A lysine on a helix of the target, the protein TonB from Sphingomonadaceae, offers a binder two kinds of chemistry at once: a positively charged tip that can pair with an acid, and a hydrocarbon stem on which nonpolar side chains can rest. The starting binder, a nanobody of 124 residues, uses both.

Target sequence: MKTILKISAVFSIMALTASPSFADDWLSNVKRTIASKQTYPRTAQMRGEEGTVKVKVYVSTSGKVEKAELIGSSGSNTLDKEAIALVSRVGSLPAPPAGTNSVVLPLTWKLL

Starting nanobody: EVQLVESGGGVVQPGGSLRLSCAASGFTSRDSIFEWVRQAPGKGPEWVSSIFVVGGATLYADSVKGRFTISRDNSKNTLYLQMNSLRPEDTALYYCARGDFLDDFDDEENFDYSSQGTLVTVSS

Computed backbone of the complex, before any changes:
């Protein structure tokens, strides 16, 4: 007979935290969302290509990605294209603060 | 199973314009990017332009920026390349493609010519 031990531990974590700016939280959440989907293009990795792409991302009031625009090239067509593909692949960001309809993101690929 | 048929090529004088079309059958909701690639005589293939399905973002090679415009007609499953201010160095066989030409492993040397492409010749 298999004994099933069920341990239910409910820990109420009451963290007393400093109240950071909510606008800073939005940008941090955007960066985390983008980073979670970022991959290194295989061709760029094999060719040793690195760099930073600056992308202007236009968002709806609900955070839907409406447009992505290359505003700063990495010097690699592969990385530049991947930067746009990454933003498109994410598709949706956290809803922006009122009055915000775009953000400029530096997206960096660096080999270890 | 997807068929891509390019058309609209021809002979034009420098400074002229052409509009290339790419008719596709079997496009699916999984398609995320469409591209134009060209191959000049005696050279390897060169990426020209991309358009993304989500958001409609467009990218261009530096050699064609400001002169070429990529677009799609979703209702007809048709990709276009409007080419203005054509130069002799734009002479090439032009192909459309689905997928990421620059990120495909070995793509520059192993570009698939399963379609015939459409020839653009710019000469006086």

That lysine is the target's Lys81, and the nanobody's Glu35 forms a salt bridge with it. The nanobody's Phe52 lies against target Lys81, Ile84 and Ala85, its Leu59 against target Leu70, Lys81 and Ile84, and its Trp47 against target Asn77. Numbering runs sequentially along each chain and follows no antibody scheme.

All structures here are computer models, and every effect on binding is predicted from them rather than measured. Each design makes one or two swaps in the working design, meaning the best nanobody so far, and is compared with it.

## Design 1: position 57

Relative to the starting nanobody, methionine in place of Ala57 leaves the predicted association with the target about the same. Alanine only grazes the target's Ala68 and Ile84, whereas the long, flexible methionine settles against both and reaches Glu69 and Leu70. The nanobody's Asp106 also meets target Arg42. The extra contact brings no evident benefit, and alanine stays.

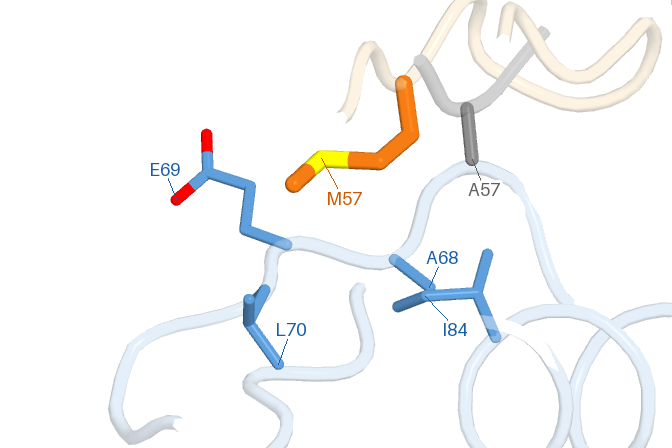
Methionine (new side chain, orange) in place of Ala57 (old side chain, gray), with target Ala68, Glu69, Leu70 and Ile84 in blue. Throughout, dashed lines are the polar contacts of just the one model drawn; the text follows the consensus of the predictions, so the two can differ.

## Design 2: positions 52 and 103

Leucine in place of Phe52, together with serine in place of Asp103, has a strongly unfavorable predicted effect on binding. The phenyl ring covers target Lys81, Ile84 and Ala85, while Asp103 has no lasting partner. The variant cannot be placed reliably on the target. Loss of the ring is the likelier cause, though this pair alone cannot separate the swaps. Neither is kept.

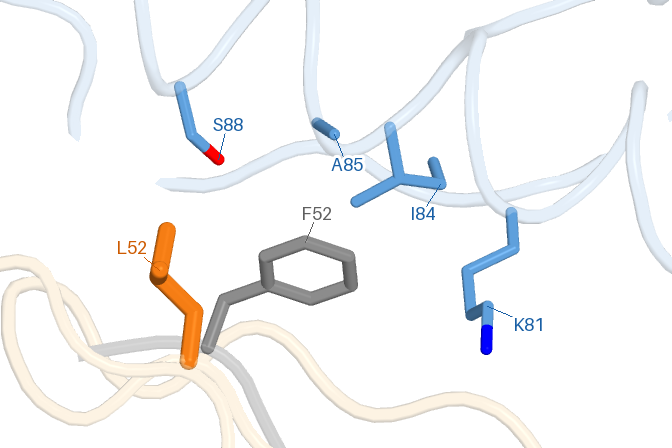
Leucine in place of Phe52, laid onto the earlier pose beside target Lys81, Ile84, Ala85 and Ser88.

## Design 3: position 52

With leucine in place of Phe52 as the only swap, modelled binding is far worse, and again no dependable complex emerges. This swap is therefore enough to cause a large loss without any change at 103. Leucine is hydrophobic too, but it probably cannot match the broad, flat face that phenylalanine lays across target Lys81, Ile84 and Ala85.

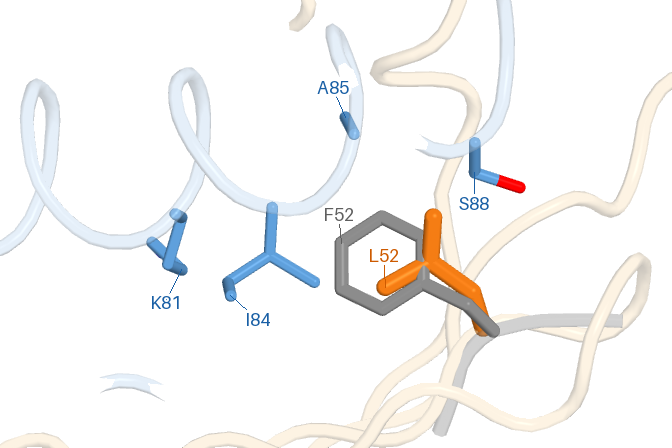
Leucine in place of Phe52, with target Lys81, Ile84, Ala85 and Ser88.

## Design 4: position 57

For leucine in place of Ala57, the computed verdict is highly detrimental. Alanine sits at the edge of contact with target Ala68 and Ile84, and where leucine would sit is uncertain. Since methionine is tolerated, size alone is a poor explanation. Leucine's forked end may crowd a space that an unbranched chain can thread through.

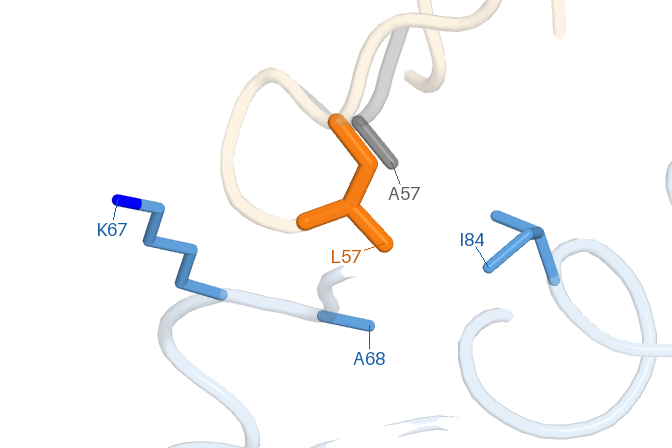
Leucine in place of Ala57, near target Lys67, Ala68 and Ile84.

## Design 5: position 59

With arginine in place of Leu59, predicted affinity goes down sharply. Leucine occupies a nonpolar patch made by target Leu70, Ile84 and the stem of Lys81. The variant has no trustworthy bound arrangement, but a positive charge would plausibly be costly to bury there, especially beside a lysine.

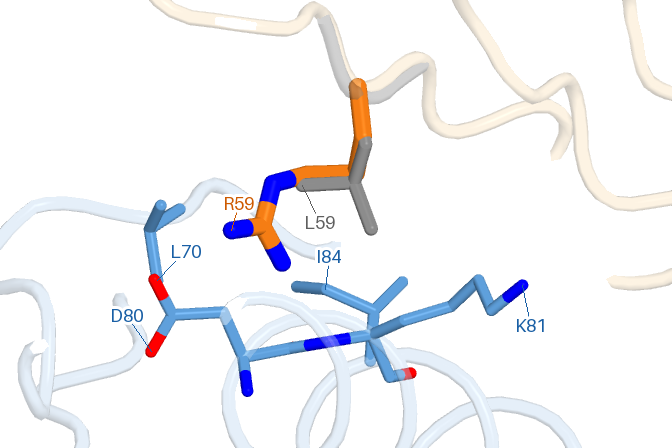
Arginine in place of Leu59, laid onto the earlier pose beside target Leu70, Asp80, Lys81 and Ile84.

## Design 6: position 50

Relative to the working design, methionine in place of Ser50 greatly weakens the predicted association. The small serine just brushes target Lys81, and with methionine the nanobody's placement becomes uncertain. A long side chain here may take up room that the lysine needs to reach the nanobody's Glu35.

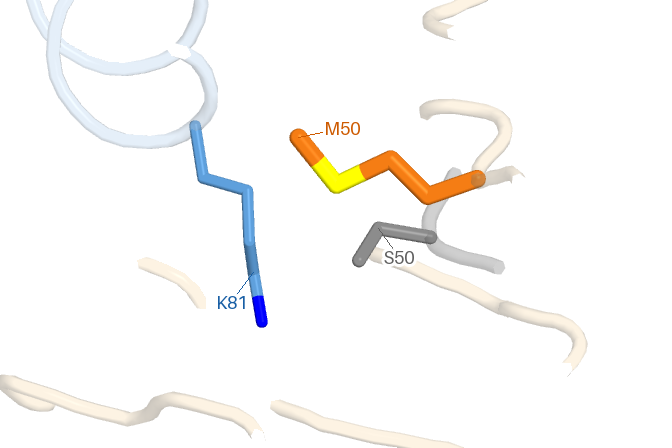
Methionine in place of Ser50, next to target Lys81.

## Design 7: positions 59 and 101

Glycine in place of Leu59, combined with valine in place of Phe101, has a very unfavorable computed effect. Glycine removes the whole side chain that rests on target Leu70, Lys81 and Ile84, whereas Phe101 has no consistent contact to lose. That points toward position 59, although the swaps are not separated and the variant gives no reliable structure.

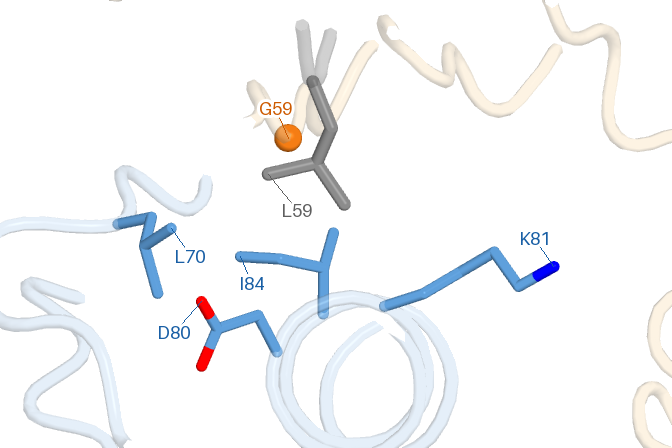
Glycine in place of Leu59, with target Leu70, Asp80, Lys81 and Ile84.

## Design 8: position 52

With isoleucine in place of Phe52, binding is expected to be far worse. The ring's contacts with target Lys81, Ile84 and Ala85 give way to a poorly defined interface. Isoleucine branches closer to the backbone than leucine yet also fares badly, suggesting that hydrophobicity without the ring's shape is insufficient.

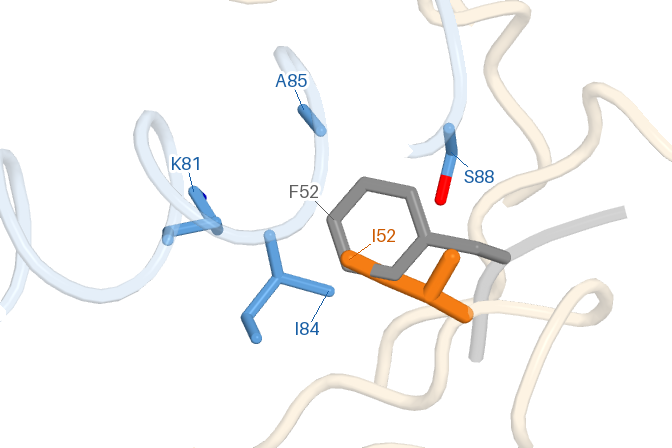
Isoleucine in place of Phe52, with target Lys81, Ile84, Ala85 and Ser88.

## Design 9: position 52

Tyrosine in place of Phe52 is computed to be severely detrimental, and the nanobody finds no convincing position. Tyrosine keeps the ring and adds only a hydroxyl. The fit against target Lys81, Ile84 and Ala85 may leave that group neither room nor a hydrogen-bond partner, so being aromatic does not appear sufficient either.

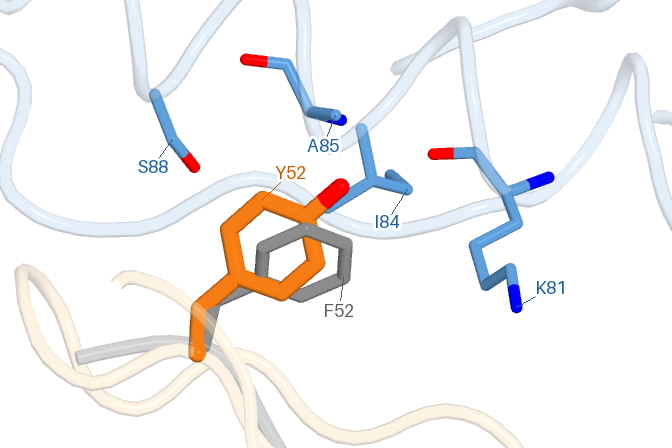
Tyrosine in place of Phe52, laid onto the earlier pose beside target Lys81, Ile84, Ala85 and Ser88.

## Design 10: position 59

With isoleucine in place of Leu59, predicted affinity goes down, though less steeply than with arginine. The new contacts cannot be assigned with confidence. Leucine and isoleucine are isomers, so the patch of target Leu70, Lys81 and Ile84 seems sensitive to where the chain branches. The starting nanobody remains the working design.

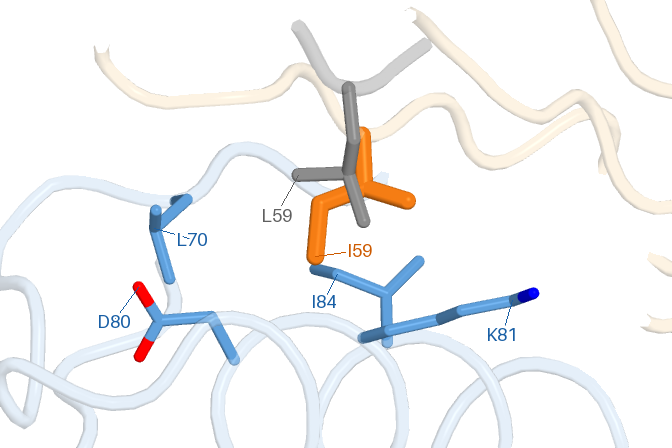
Isoleucine in place of Leu59, with target Leu70, Asp80, Lys81 and Ile84.

## Design 11: position 103

Relative to the working design, glutamate in place of Asp103 strengthens the predicted association. Aspartate makes no persistent contact, while glutamate, one carbon longer, just reaches target Arg89. Bringing opposite charges closer may help, although so light a contact is only a partial explanation. Glu103 is carried forward.

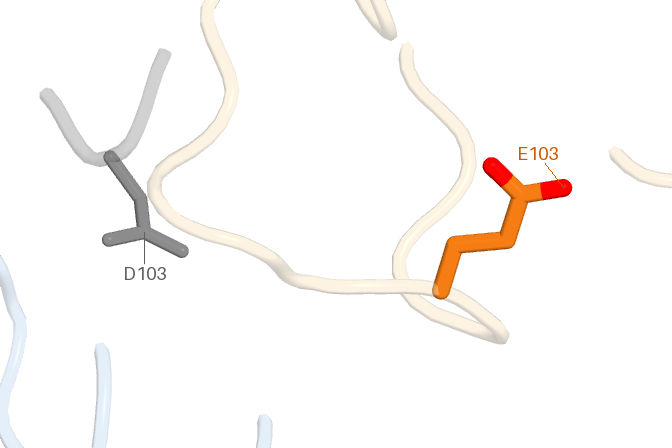
Glutamate in place of Asp103, with the old nanobody laid onto the new pose.

## Design 12: positions 101 and 104

Methionine in place of Phe101, along with proline in place of Asp104, has a favorable predicted effect. In the working design Phe101 now rests on target Ala85; methionine leans on target Arg89 instead. Asp104 has no regular partner, whereas proline skims target Thr39, Pro41, Glu82 and Arg89. The nanobody also shifts on the target, and its Glu109 gains a salt bridge to target Arg42.

Proline may stiffen the loop, and it removes a negative charge near target Glu82, but the gain belongs to the pair. Both swaps join the working design.

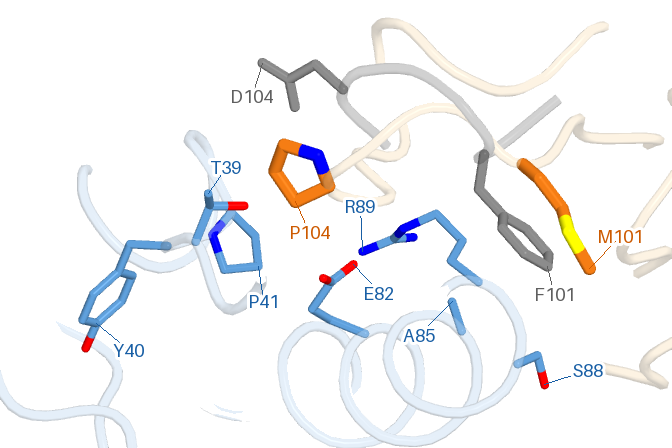
Methionine in place of Phe101 and proline in place of Asp104, with target Thr39, Pro41, Glu82, Ala85 and Arg89.

## Design 13: position 59

With tyrosine in place of Leu59, modelled binding is far worse. In the shifted complex, leucine still presses against target Leu70 and Lys81, while the tyrosine variant has no credible placement. A long, rigid ring with a polar tip probably does not fit the space leucine fills. Leucine stays.

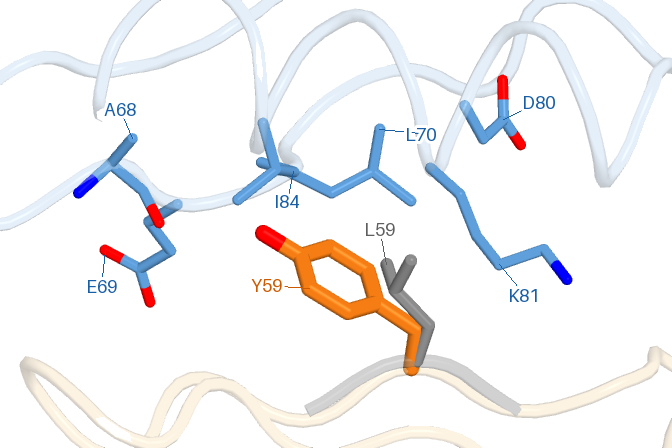
Tyrosine in place of Leu59, laid onto the earlier pose beside target Leu70, Asp80, Lys81 and Ile84.

## Design 14: position 55

For phenylalanine in place of Gly55, the computed verdict is beneficial. Glycine makes only glancing contact with target Glu66 and Lys67. The ring spreads over target Val65, Glu66, Lys67 and Ala68, mostly strand residues, and reaches Ser88 on the helix. Elsewhere, the nanobody's Phe105 settles onto target Lys81 and Glu82, and its Asp107 forms a salt bridge with target Arg47. Either the newly covered surface or these distant contacts could account for the gain. Phe55 is kept.

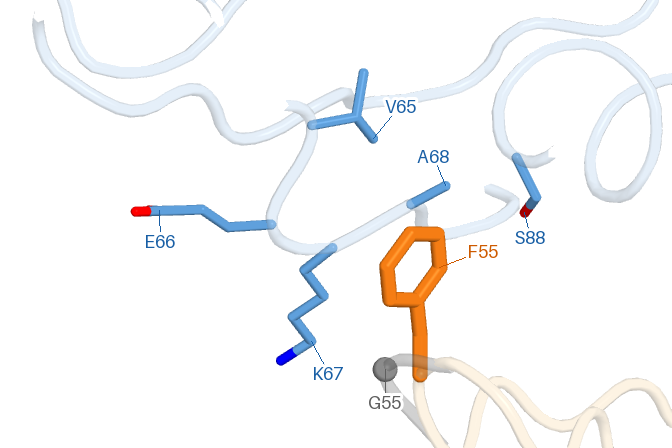
Phenylalanine in place of Gly55, with target Val65, Glu66, Lys67, Ala68 and Ser88.

## Design 15: positions 59 and 105

With tyrosine in place of Leu59 and aspartate in place of Phe105, predicted affinity falls steeply, and the complex is no longer well defined. Beforehand, Leu59 contacts target Leu70, Asp80 and Lys81, while Phe105 covers target Lys81, Glu82 and Ala85 and makes a backbone hydrogen bond to Glu82. Aspartate might repel that glutamate, but tyrosine alone is very damaging in design 13, so aspartate's share is unknown. Both swaps are dropped.

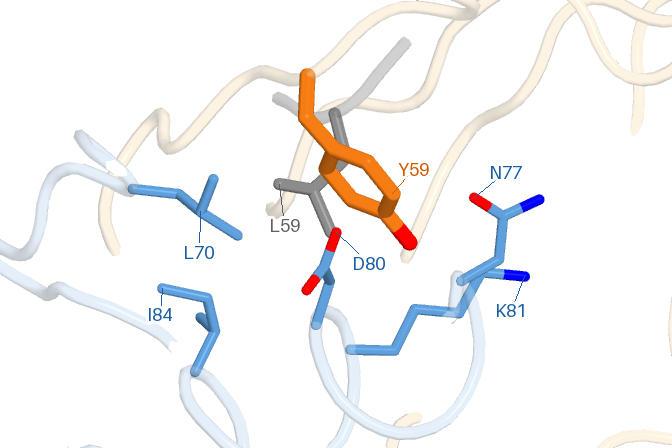
Tyrosine in place of Leu59, with target Leu70, Asn77, Asp80, Lys81 and Ile84.

## Design 16: position 57

Relative to the working design, threonine in place of Ala57 strengthens the modelled association. Where alanine hardly meets target Ala68 and Ile84, threonine hydrogen-bonds to the backbone of Ala68 and nestles against Ile84. With a hydroxyl and a methyl on one short side chain, it seems to suit both the strand's polar backbone and the nonpolar helix residue without projecting as far as leucine. Thr57 enters the working design.

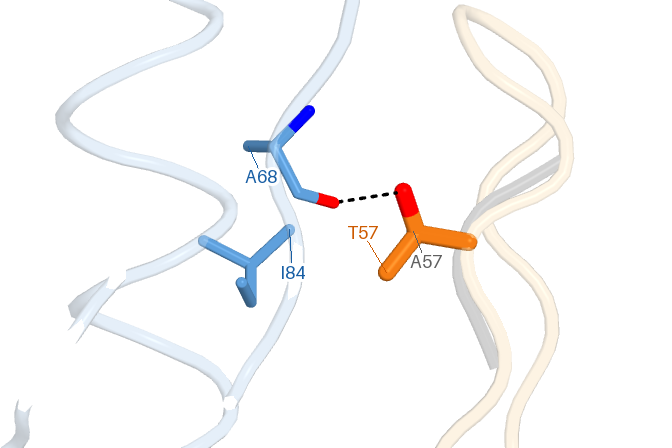
Threonine in place of Ala57, with target Ala68 and Ile84.

## Design 17: position 106

Histidine in place of Asp106 has an unfavorable predicted effect. Aspartate lightly touches target Thr43, histidine is equally marginal at target Lys81, and the nanobody's Trp47 gains contact with that lysine. These contacts do not explain the loss, though giving up an acid near a site rich in lysine and arginine may matter. Asp106 stays.

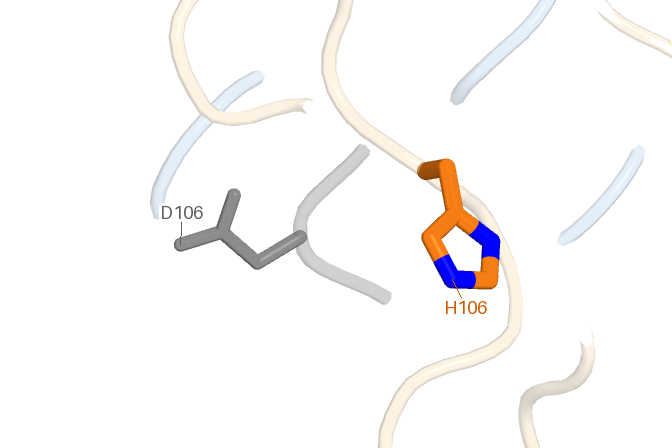
Histidine in place of Asp106, with the old nanobody laid onto the new pose.

## Design 18: position 101

With phenylalanine back in place of Met101, predicted binding is essentially unaffected. Both residues lie on target Ala85 and Ser88 and make a backbone hydrogen bond to Arg89, and the ring also rests against that arginine. The nanobody's Trp47 gains contact with target Lys81 as Phe52 loses it, and its Phe105 leaves target Ala85. The tie hints that proline matters more than methionine in design 12, although the background has changed. Met101 is retained.

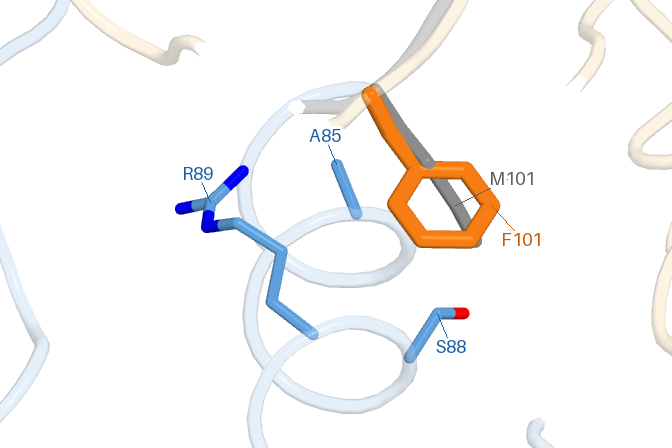
Phenylalanine in place of Met101, with target Ala85, Ser88 and Arg89.

## Design 19: position 55

Glycine back in place of Phe55 is computed to be largely inconsequential. The ring's broad contact shrinks to a light touch on target Glu66 and Lys67, while the nanobody's Val54 picks up target Ser88 and its Trp47 meets target Lys81. These contacts may compensate, or Thr57, added since design 14, may now secure the strand well enough. A swap's value can depend on its neighbors. The working design keeps Phe55.

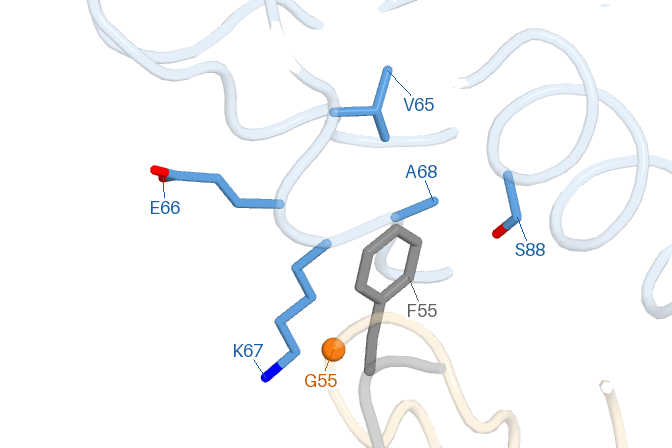
Glycine in place of Phe55, with target Val65, Glu66, Lys67, Ala68 and Ser88.

## What the predictions favor

The best nanobody overall is design 16, which carries Phe55, Thr57, Met101, Glu103 and Pro104. It is predicted to bind far better than the start, and its interface is modelled with confidence.

Final nanobody: EVQLVESGGGVVQPGGSLRLSCAASGFTSRDSIFEWVRQAPGKGPEWVSSIFVVFGTTLYADSVKGRFTISRDNSKNTLYLQMNSLRPEDTALYYCARGDMLEPFDDEENFDYSSQGTLVTVSS

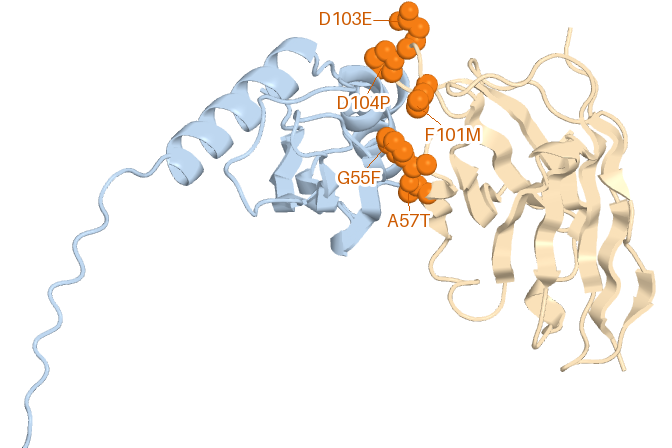
The whole final complex, with the target in pale blue, the nanobody in pale orange and the side chains that differ from the start as orange spheres.

The predictions favor a binder that surrounds target Lys81, with acids at its tip and nonpolar side chains along its stem. The nanobody's Glu35 and Asp107 supply the salt bridges, and Asp107 also pairs with target Arg47 and hydrogen-bonds to Thr78. The nanobody's Phe52, Leu59 and Phe105 cover the lysine and its neighbors, while Trp47 rests on target Asn77. Phenylalanine at 52 and leucine at 59 outperform every alternative tried, including close chemical relatives.

Around this core, the predictions favor threonine at binder position 57 to bond with the target's strand, glutamate at 103 and aspartate at 106. Proline at 104 is supported as part of a pair. Methionine and phenylalanine serve about equally at 101, and the ring at 55 appears optional once Thr57 is present. They argue against replacing the binder's Phe52 or Leu59, and against methionine at 50, leucine at 57 or histidine at 106.